The starting design was an 81-residue helical minibinder, modelled against a bacterial HIT family protein.

Target sequence: MAEQTFKLDSRLANDCIMVSESEQFCLLLMDNSLVSWFILVPKIDKTELYLLDEALQSQIFEKINLLSRILINDFKADKLNVASIGNIVEQLHIHVVGRYQSDPYWPGVVWGESKKKAYTAKEVKKIKIQLESILEL

Starting binder sequence: GAAEERAEGEEVIRIAKQAALALVDASEEGADDDEPPALSKAEARALGRRALRLLKRFHKKYGKLSKSMRFLRGFIEEMLQ

A model of the two together, with the target as the first chain:
């Protein structure tokens, strides 16, 4: 079989901050501090979840679950929004978004909204420290 | 044994994360730092140096550092420059 060559889509790379990376995954943070918006990217050329073998699907769910616990317990999110969309960026990526009743999009969704606030360098450093080992389960 | 190595490694990581976070909190970066740090710059730097000593001892005792430990070591070293 041909060896996998993975390159993160430039739009994800430009809009997001790399928080953690492993052999199989990238974990990205959308540069919008109004919510806690993570994006999990499996390093694979397939574009839909149903195309993945069960082992990789299980690993994706394990990462979503771990992220979810951190978002609820440590980031104090009121709800989670989990989605695979891909209408613009076709590379497979899963949004895991910590939502707050006080966030400016509530009770709507974050997709398609223009309001945002960039993270500070200090905030990014703290998030990287908090999540650096998450992909090494 | 492996259980002892895992337990010691988890404790070293915990201490190194606390040190890294303390160094970030004590730094004078960014306008968004509205909360006073719990530790002074000197205290945070002392925690950083202690964490580096523990990482060095762990490496000497077990012959390796995990990816997490290498990340935290590099981060703390950069902050202490």
């Amino acid at each position: 079989m041909a060896e996998q060559t993975f390159k993160l889509d430039s739009r994800l790379a430009n809009d997001c901050i790399m928080v953690s990376e492993s052999e199989q995954f990238c974990l990205l943070l959308m540069d919008n501090s109004l919510v806690s918006w993570f994006i999990l990217v499996p390093k694979i050329d397939k574009t839909e979840l149903y195309l993945l073998d069960e082992a990789l699907q299980s690993q994706i769910f394990e990462k979503i679950n771990l992220l979810s616990r951190i978002l609820i317990n440590d980031f104090k999110a009121d709800k989670l929004n989990v989605a695979s969309i891909g209408n613009i960026v076709e590379q497979l990526h899963i949004h895991v978004v910590g939502r707050y009743q006080s966030d400016p999009y509530w009770p709507g969704v974050v997709w398609g909204e223009s309001k945002k606030k960039a993270y500070t360098a200090k905030e990014v450093k703290k998030i990287k420290i908090q999540l650096e080992s998450i992909l090494e389960l | 044994g492996a259980a002892e190595e895992r337990a010691e490694g988890e404790e070293v990581i915990r201490i190194a994360k606390q040190a890294a976070l303390a160094l970030v909190d004590a730094s004078e970066e960014g306008a968004d730092d509205d909360e006073p740090p719990a530790l002074s710059k000197a205290e945070a730097r002392a925690l950083g140096r202690r964490a580096l000593r523990l990482l060095k001892r762990f490496h000497k005792k077990y012959g390796k550092l995990s990816k997490s430990m290498r990340f935290l070591r590099g981060f703390i070293e950069e902050m202490l420059q």

Every structure and outcome here came from computation, and nothing was measured at the bench.

The binder laid its first and third helices against a helical stretch near the target's C-terminus. The target's I129 offered a hydrophobic spot among charged neighbours, and the binder's K17, A20, L21 and F75 gathered around it. Binder V24 rested against target K122, K125 and K126, while the acidic D25 and E29 formed salt bridges with K126 and K125, respectively. D25 also made a backbone hydrogen bond to K122.

Further along, the target's E132 took a salt bridge from binder K17, a hydrogen bond from S68 and packing from F71. Binder K67 paired with target E136 and hydrogen-bonded to the backbone of target E21. In what follows, residues numbered above 81 belong to the target and the others to the binder, unless marked otherwise. Each variant was compared with its parent, the best design up to that point.

## Variant 1: D32T

Predicted affinity after D32T stood level with that of the parent. Position 32 lay in a binder loop, where neither aspartate nor threonine kept a steady contact with the target. Removing a charge so far from the interface apparently mattered little. Elsewhere, F75 stopped packing against the target's K125, at no evident cost.

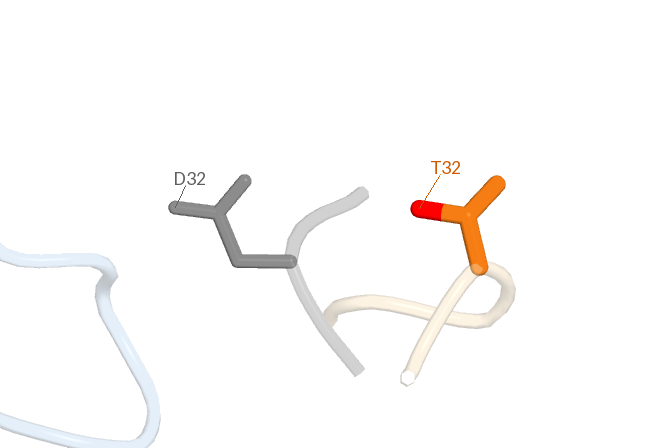
D32T, with the old binder laid onto the new pose, the old side chain in gray and the new one in orange; target residues, blue in these close-ups, are too distant to be drawn here. These views use one predicted model apiece and draw its polar contacts as dashes; the description keeps to bonds found in a majority of the models.

## Variant 2: S68L

The short version for S68L: binding was predicted to be worse. Serine, on helix 3, had hydrogen-bonded to the target's E132. Leucine instead packed against E132 and S133, and F71 gained contact with I129. The added packing did not pay off, perhaps because it placed a purely nonpolar group beside a carboxylate that prefers water or a polar partner.

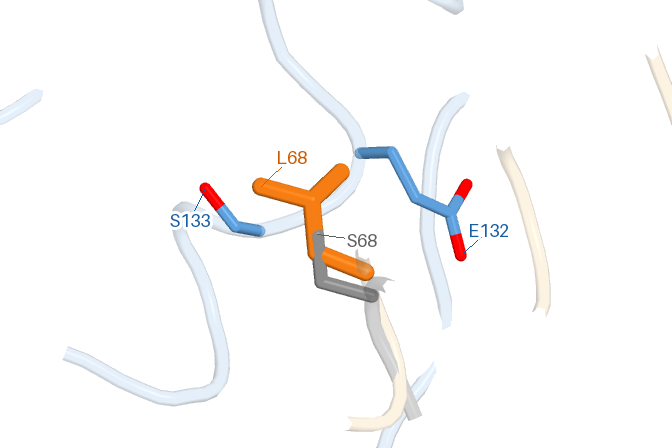
S68L beside target residues E132 and S133.

## Variant 3: A20V

The A20V variant was predicted to leave the binder far less able to bind the target. Alanine, on helix 1, had packed directly against the target's I129. With valine there, no reliable pose emerged, so its contacts could not be read. The likely explanation was lack of room, since valine branches right beside the backbone and could hold the helices apart.

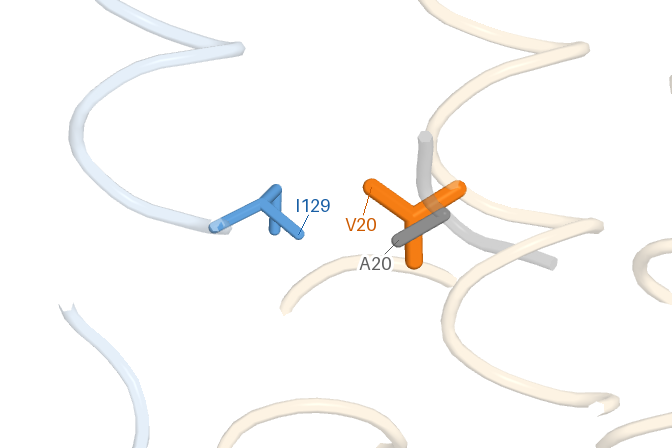
A20V with target residue I129.

## Variant 4: E29D

Carrying E29D, the binder matched the parent in modelled binding. The loop glutamate had formed a salt bridge with the target's K125, and aspartate formed it too. A loop and a long lysine side chain probably had enough flexibility between them to absorb the loss of one methylene group.

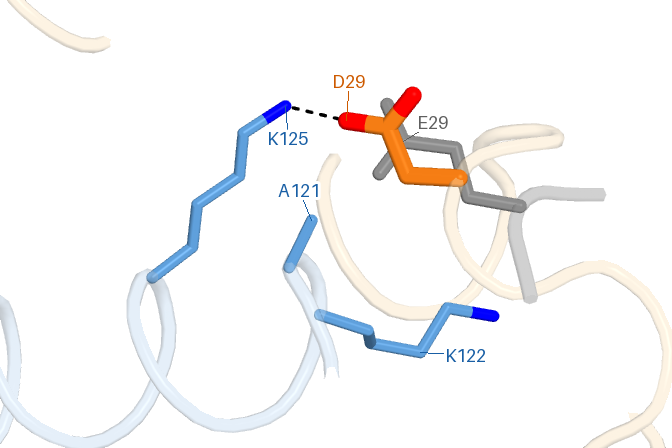
E29D near target residues A121, K122 and K125.

## Variant 5: K17I

After K17I, computed affinity was about the same as the parent's. Lysine, on helix 1, had packed against the target's I129 and E132 and formed a salt bridge with the latter. Isoleucine kept only the I129 contact. The hydrogen bonds from D25 to K122 and from S68 to E132 also disappeared, while L21 gained packing against Q130. These polar links seemed individually dispensable, or else better hydrophobic contact made up for them.

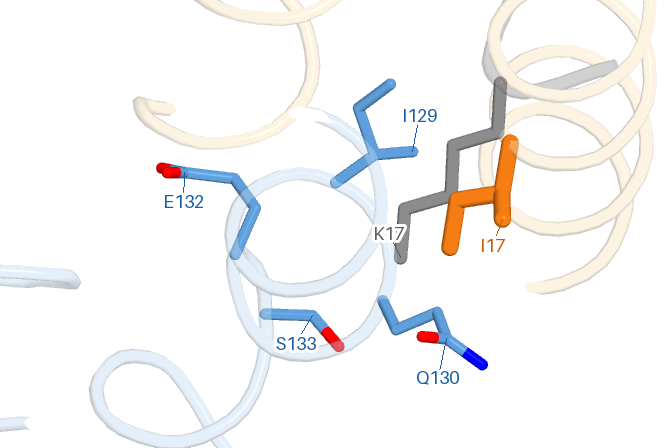
K17I among target residues I129, Q130, E132 and S133.

## Variant 6: F75R

For F75R, the prediction came down to little or no change in binding. Phenylalanine, on helix 3, had packed against the target's K125 and I129, whereas arginine found no lasting partner. Meanwhile K17 gained a hydrogen bond to the backbone of Q130, and F71 reached I129. Losing a whole aromatic ring without penalty suggested that it had offered little net benefit, or that its neighbours could cover for it.

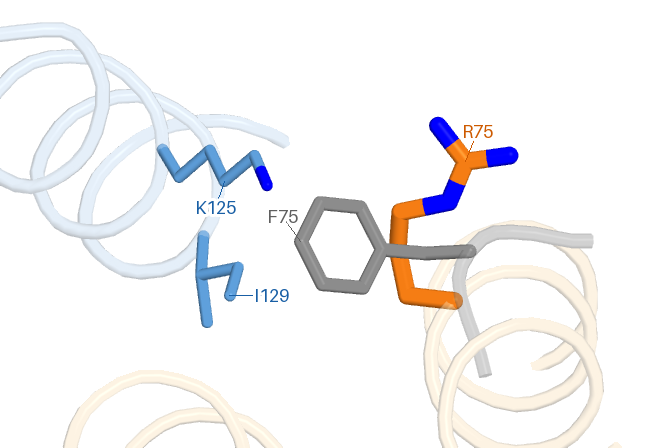
F75R with target residues K125 and I129.

## Variant 7: L21Y

The L21Y swap was expected to make the binder much less able to bind. Leucine, on helix 1, had sat against the target's K126 and I129, and the tyrosine variant could not be placed on the target with confidence. A large, rigid ring may have been hard to accommodate alongside this parent's other side chains, though without a trustworthy pose that remained a guess.

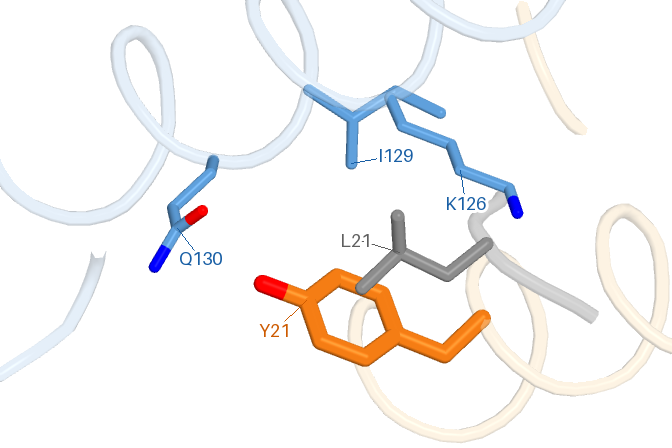
L21Y with target residues K126, I129 and Q130.

## Variant 8: L21I

With L21I, the binder performed on a par with the parent in predicted binding. Isoleucine packed against the target's K126 and I129 just as leucine had, although F75 lost its contact with K125. The two isomers supply the same nonpolar bulk, and the position seemed indifferent to where the chain branched.

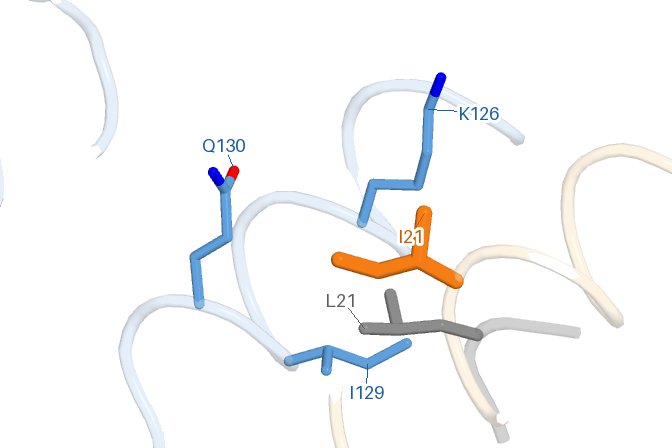
L21I against target residues K126, I129 and Q130.

## Variant 9: L21A

Modelled affinity after L21A fell below that of the parent. Where leucine had covered both K126 and I129 of the target, alanine only grazed I129. Alanine suits a helix well, so the loss was more plausibly one of packing. Position 21 appeared to need a side chain long enough to reach the isoleucine and the hydrocarbon stem of the lysine.

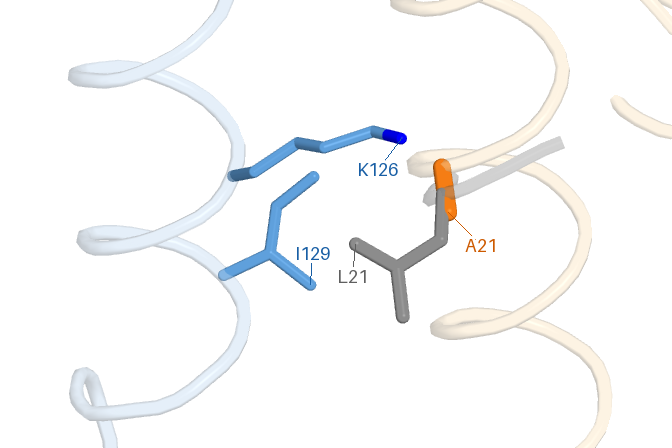
L21A facing target residues K126 and I129.

## Variant 10: A20D

In brief, A20D was predicted to bind far worse. The alanine's snug contact with the target's I129 gave way to a complex with no dependable pose. Aspartate would bring both extra bulk and a charge up against a hydrophobic side chain. Taken with A20V, this suggested a tight space suited to something very small and nonpolar.

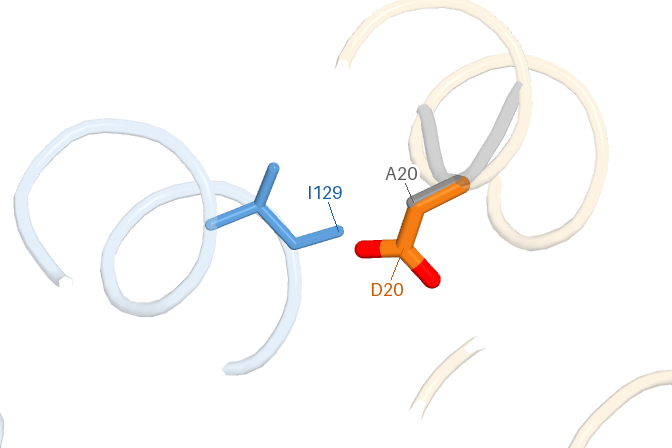
A20D with target residue I129, the variant laid onto the earlier design's pose.

## Variant 11: F75V

The F75V variant was predicted to leave the binder better able to bind the target, and it became the new parent. Phenylalanine had touched both K125 and I129 of the target, while valine packed against I129 alone. K17 gained a hydrogen bond to the backbone of Q130, and F71 gained packing against I129.

Those same two gains had appeared with F75R, so they could not explain the improvement by themselves. The difference was that valine retained a hydrophobic contact with I129. A reasonable inference was that removing the ring let the neighbouring residues settle, while the compact replacement still helped cover the isoleucine.

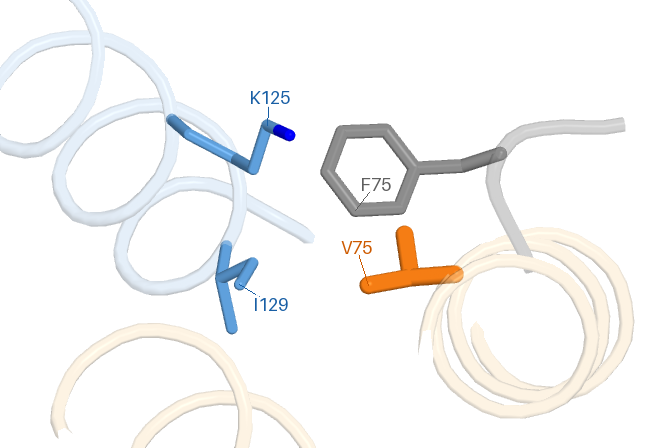
F75V beside target residues K125 and I129.

## Variant 12: I13V

Adding I13V gave a binder that equalled the new parent, with its V75, in computed binding. Isoleucine, on helix 1, had only brushed the target's E132, and valine did the same. Trimming one carbon at the rim of the interface evidently changed little.

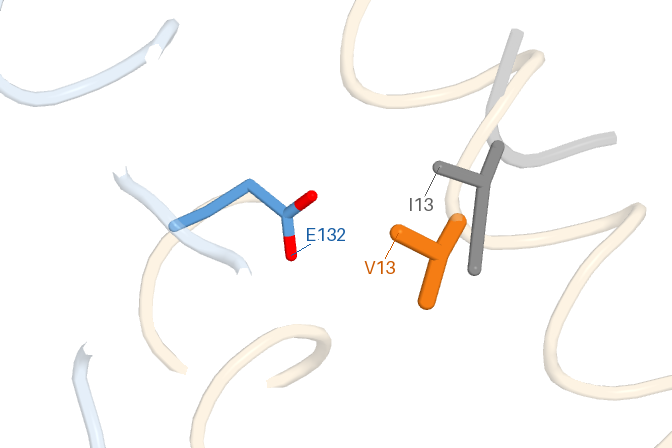
I13V with target residue E132.

## Variant 13: D25T

Affinity after D25T was predicted to remain about even with the parent's. Aspartate, on helix 1, had made a backbone hydrogen bond to the target's K122 and a salt bridge with K126. Threonine replaced these with a hydrogen bond to K126, and binder E78 picked up a salt bridge with K125. A neutral polar group seemed adequate here, though the new ion pair may have offset a loss.

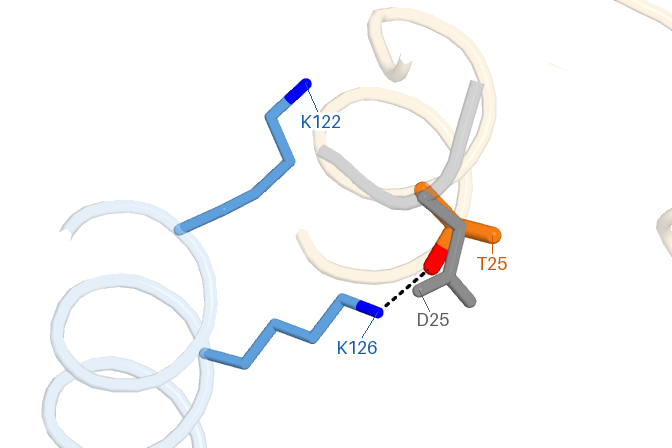
D25T next to target residues K122 and K126.

## Variant 14: L72F

The short version for L72F: weaker predicted binding. Leucine, on helix 3, had made only glancing contact with the target's I129, and phenylalanine packed against both I129 and E132. However, K17 lost its packing and salt bridge with E132, and S68 lost its hydrogen bond to that residue's backbone. The ring appeared to gain its contacts by displacing its neighbours. Since K17I had shed the salt bridge harmlessly, general crowding around E132 was a likelier cause than that one bond.

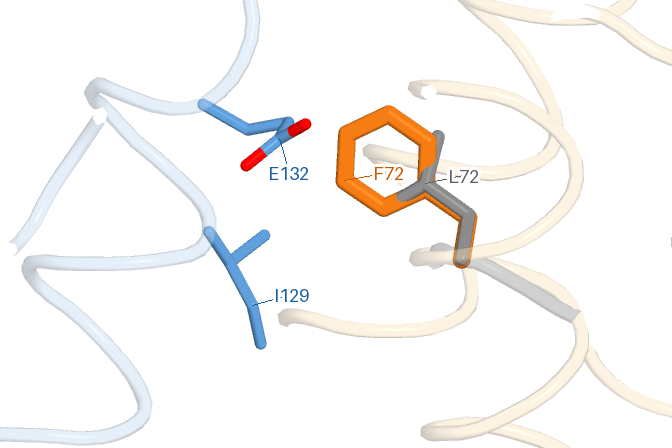
L72F with target residues I129 and E132, the old binder laid onto the new pose.

## Variant 15: D25P

The D25P swap was expected to leave the binder far less able to bind the target. Proline kept neither the aspartate's backbone hydrogen bond to K122 nor its salt bridge with K126, and hardly reached either lysine. The nearby loop residue S27 also lost its backbone hydrogen bond to K122. A hydrogen bond from K67 to the backbone of target E21 returned, but did not compensate.

Threonine had been tolerated here, so the missing charge was probably not the main problem. Proline lacks an amide hydrogen and restricts the backbone, and it may have distorted the end of helix 1 and the adjoining loop.

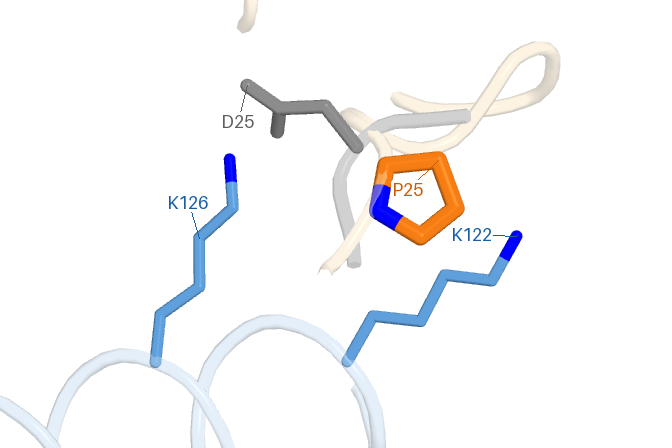
D25P near target residues K122 and K126.

## Variant 16: V24S

Bearing V24S, the binder fell well short of the parent in modelled binding. Valine, on helix 1, had nestled against the target's K122, K125 and K126, whereas serine only skimmed K122 and K126. D25 lost its backbone hydrogen bond to K122, and a new salt bridge from E78 to K125 did not rescue the design. Despite their charged tips, the lysines seemed to present a largely hydrocarbon surface here, which a small polar residue could not cover.

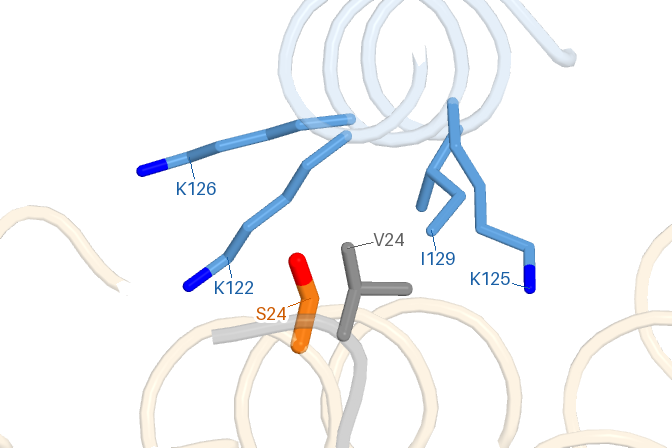
V24S among target residues K122, K125, K126 and I129.

## Variant 17: L21Y

Computed affinity after L21Y, this time on the parent containing V75, stood level with that parent's. Tyrosine kept the leucine's packing against the target's K126 and I129 and extended it to Q130. V24 gained contact with I129, while V75 lost it, and K17 lost its hydrogen bond to the backbone of Q130.

The same swap had been predicted to be very damaging when position 75 was phenylalanine, the only difference between the two parents. Perhaps the interface could accommodate a ring at either position but not at both. The outcome of a swap could thus depend on a residue in another helix.

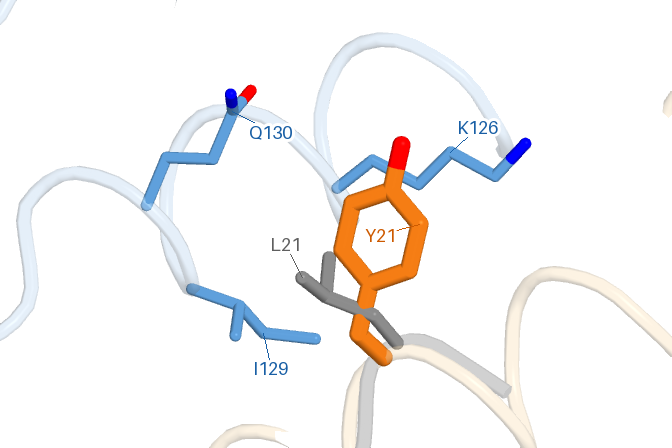
L21Y on the V75 parent, with target residues K126, I129 and Q130.

## Variant 18: K67R

For K67R, the prediction amounted to no real change in binding. In this parent the helix 3 lysine was only lightly in touch with the target's L135 and E136. Arginine packed against E136 but formed no salt bridge. Exchanging one long cation for another at this edge apparently added little.

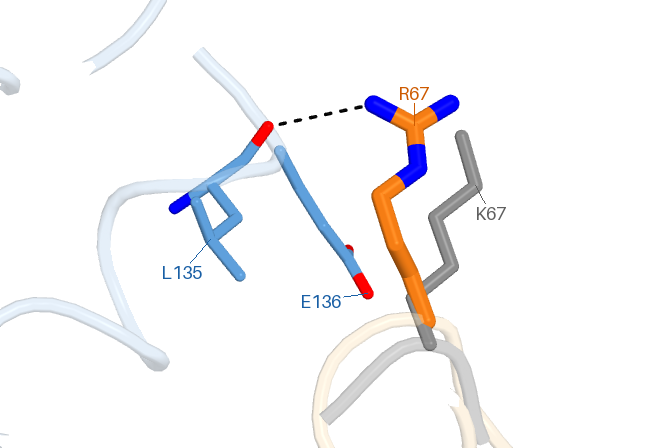
K67R beside target residues L135 and E136.

## Variant 19: S68R

The S68R variant was predicted to make the binder better able to bind the target, and the swap was kept. Serine had hydrogen-bonded to both the side chain and the backbone of the target's E132. Arginine formed a salt bridge with E132 and packed along E132, S133 and E136. Leucine had also added packing here, on the earlier parent, yet had fared worse. Arginine probably suited this acidic patch because it combined reach with a complementary charge.

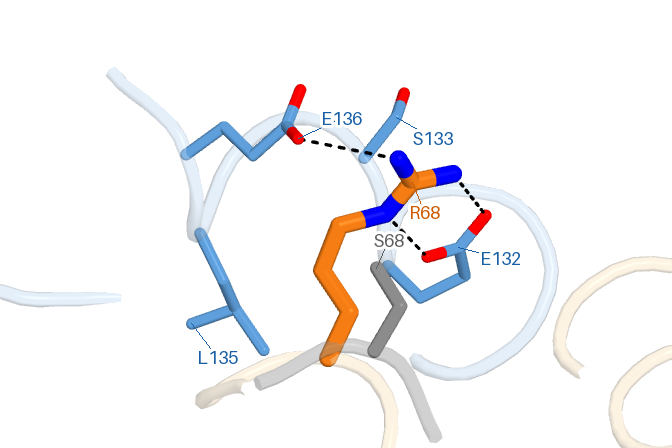
S68R among target residues E132, S133, L135 and E136.

## The best design and what the target wants

The best design carried F75V/S68R. It had a confidently modelled interface and was predicted to bind far better than the starting design.

Final binder sequence: GAAEERAEGEEVIRIAKQAALALVDASEEGADDDEPPALSKAEARALGRRALRLLKRFHKKYGKLSKRMRFLRGVIEEMLQ

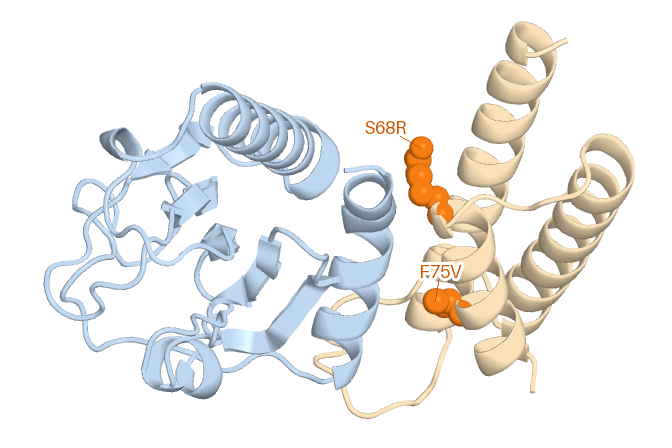
The whole final complex, with the target in pale blue, the binder in pale orange and the side chains that differ from the start as orange spheres.

The predictions favored a close hydrophobic fit around the target's I129, supplied by binder A20, L21, F71 and V75 together with the stem of K17. Position 20 did best as alanine. Position 21 needed the bulk of leucine or isoleucine, and accepted tyrosine only alongside V75. At position 75, compact valine was preferred to phenylalanine or arginine.

On either side of that centre, the target's charged residues called for different treatment. The lysines K122, K125 and K126 favored nonpolar packing from binder V24, with an acidic or polar residue at position 25 and an undistorted backbone nearby. The acidic patch at E132 and E136 favored arginine at binder position 68. Positions 13, 17, 29, 32 and 67 tolerated the swaps tried.

The predictions argued against added bulk or charge at binder position 20, shrinking 21 to alanine or 24 to serine, proline at 25, leucine at 68, phenylalanine at 72, and aromatic rings at 21 and 75 together.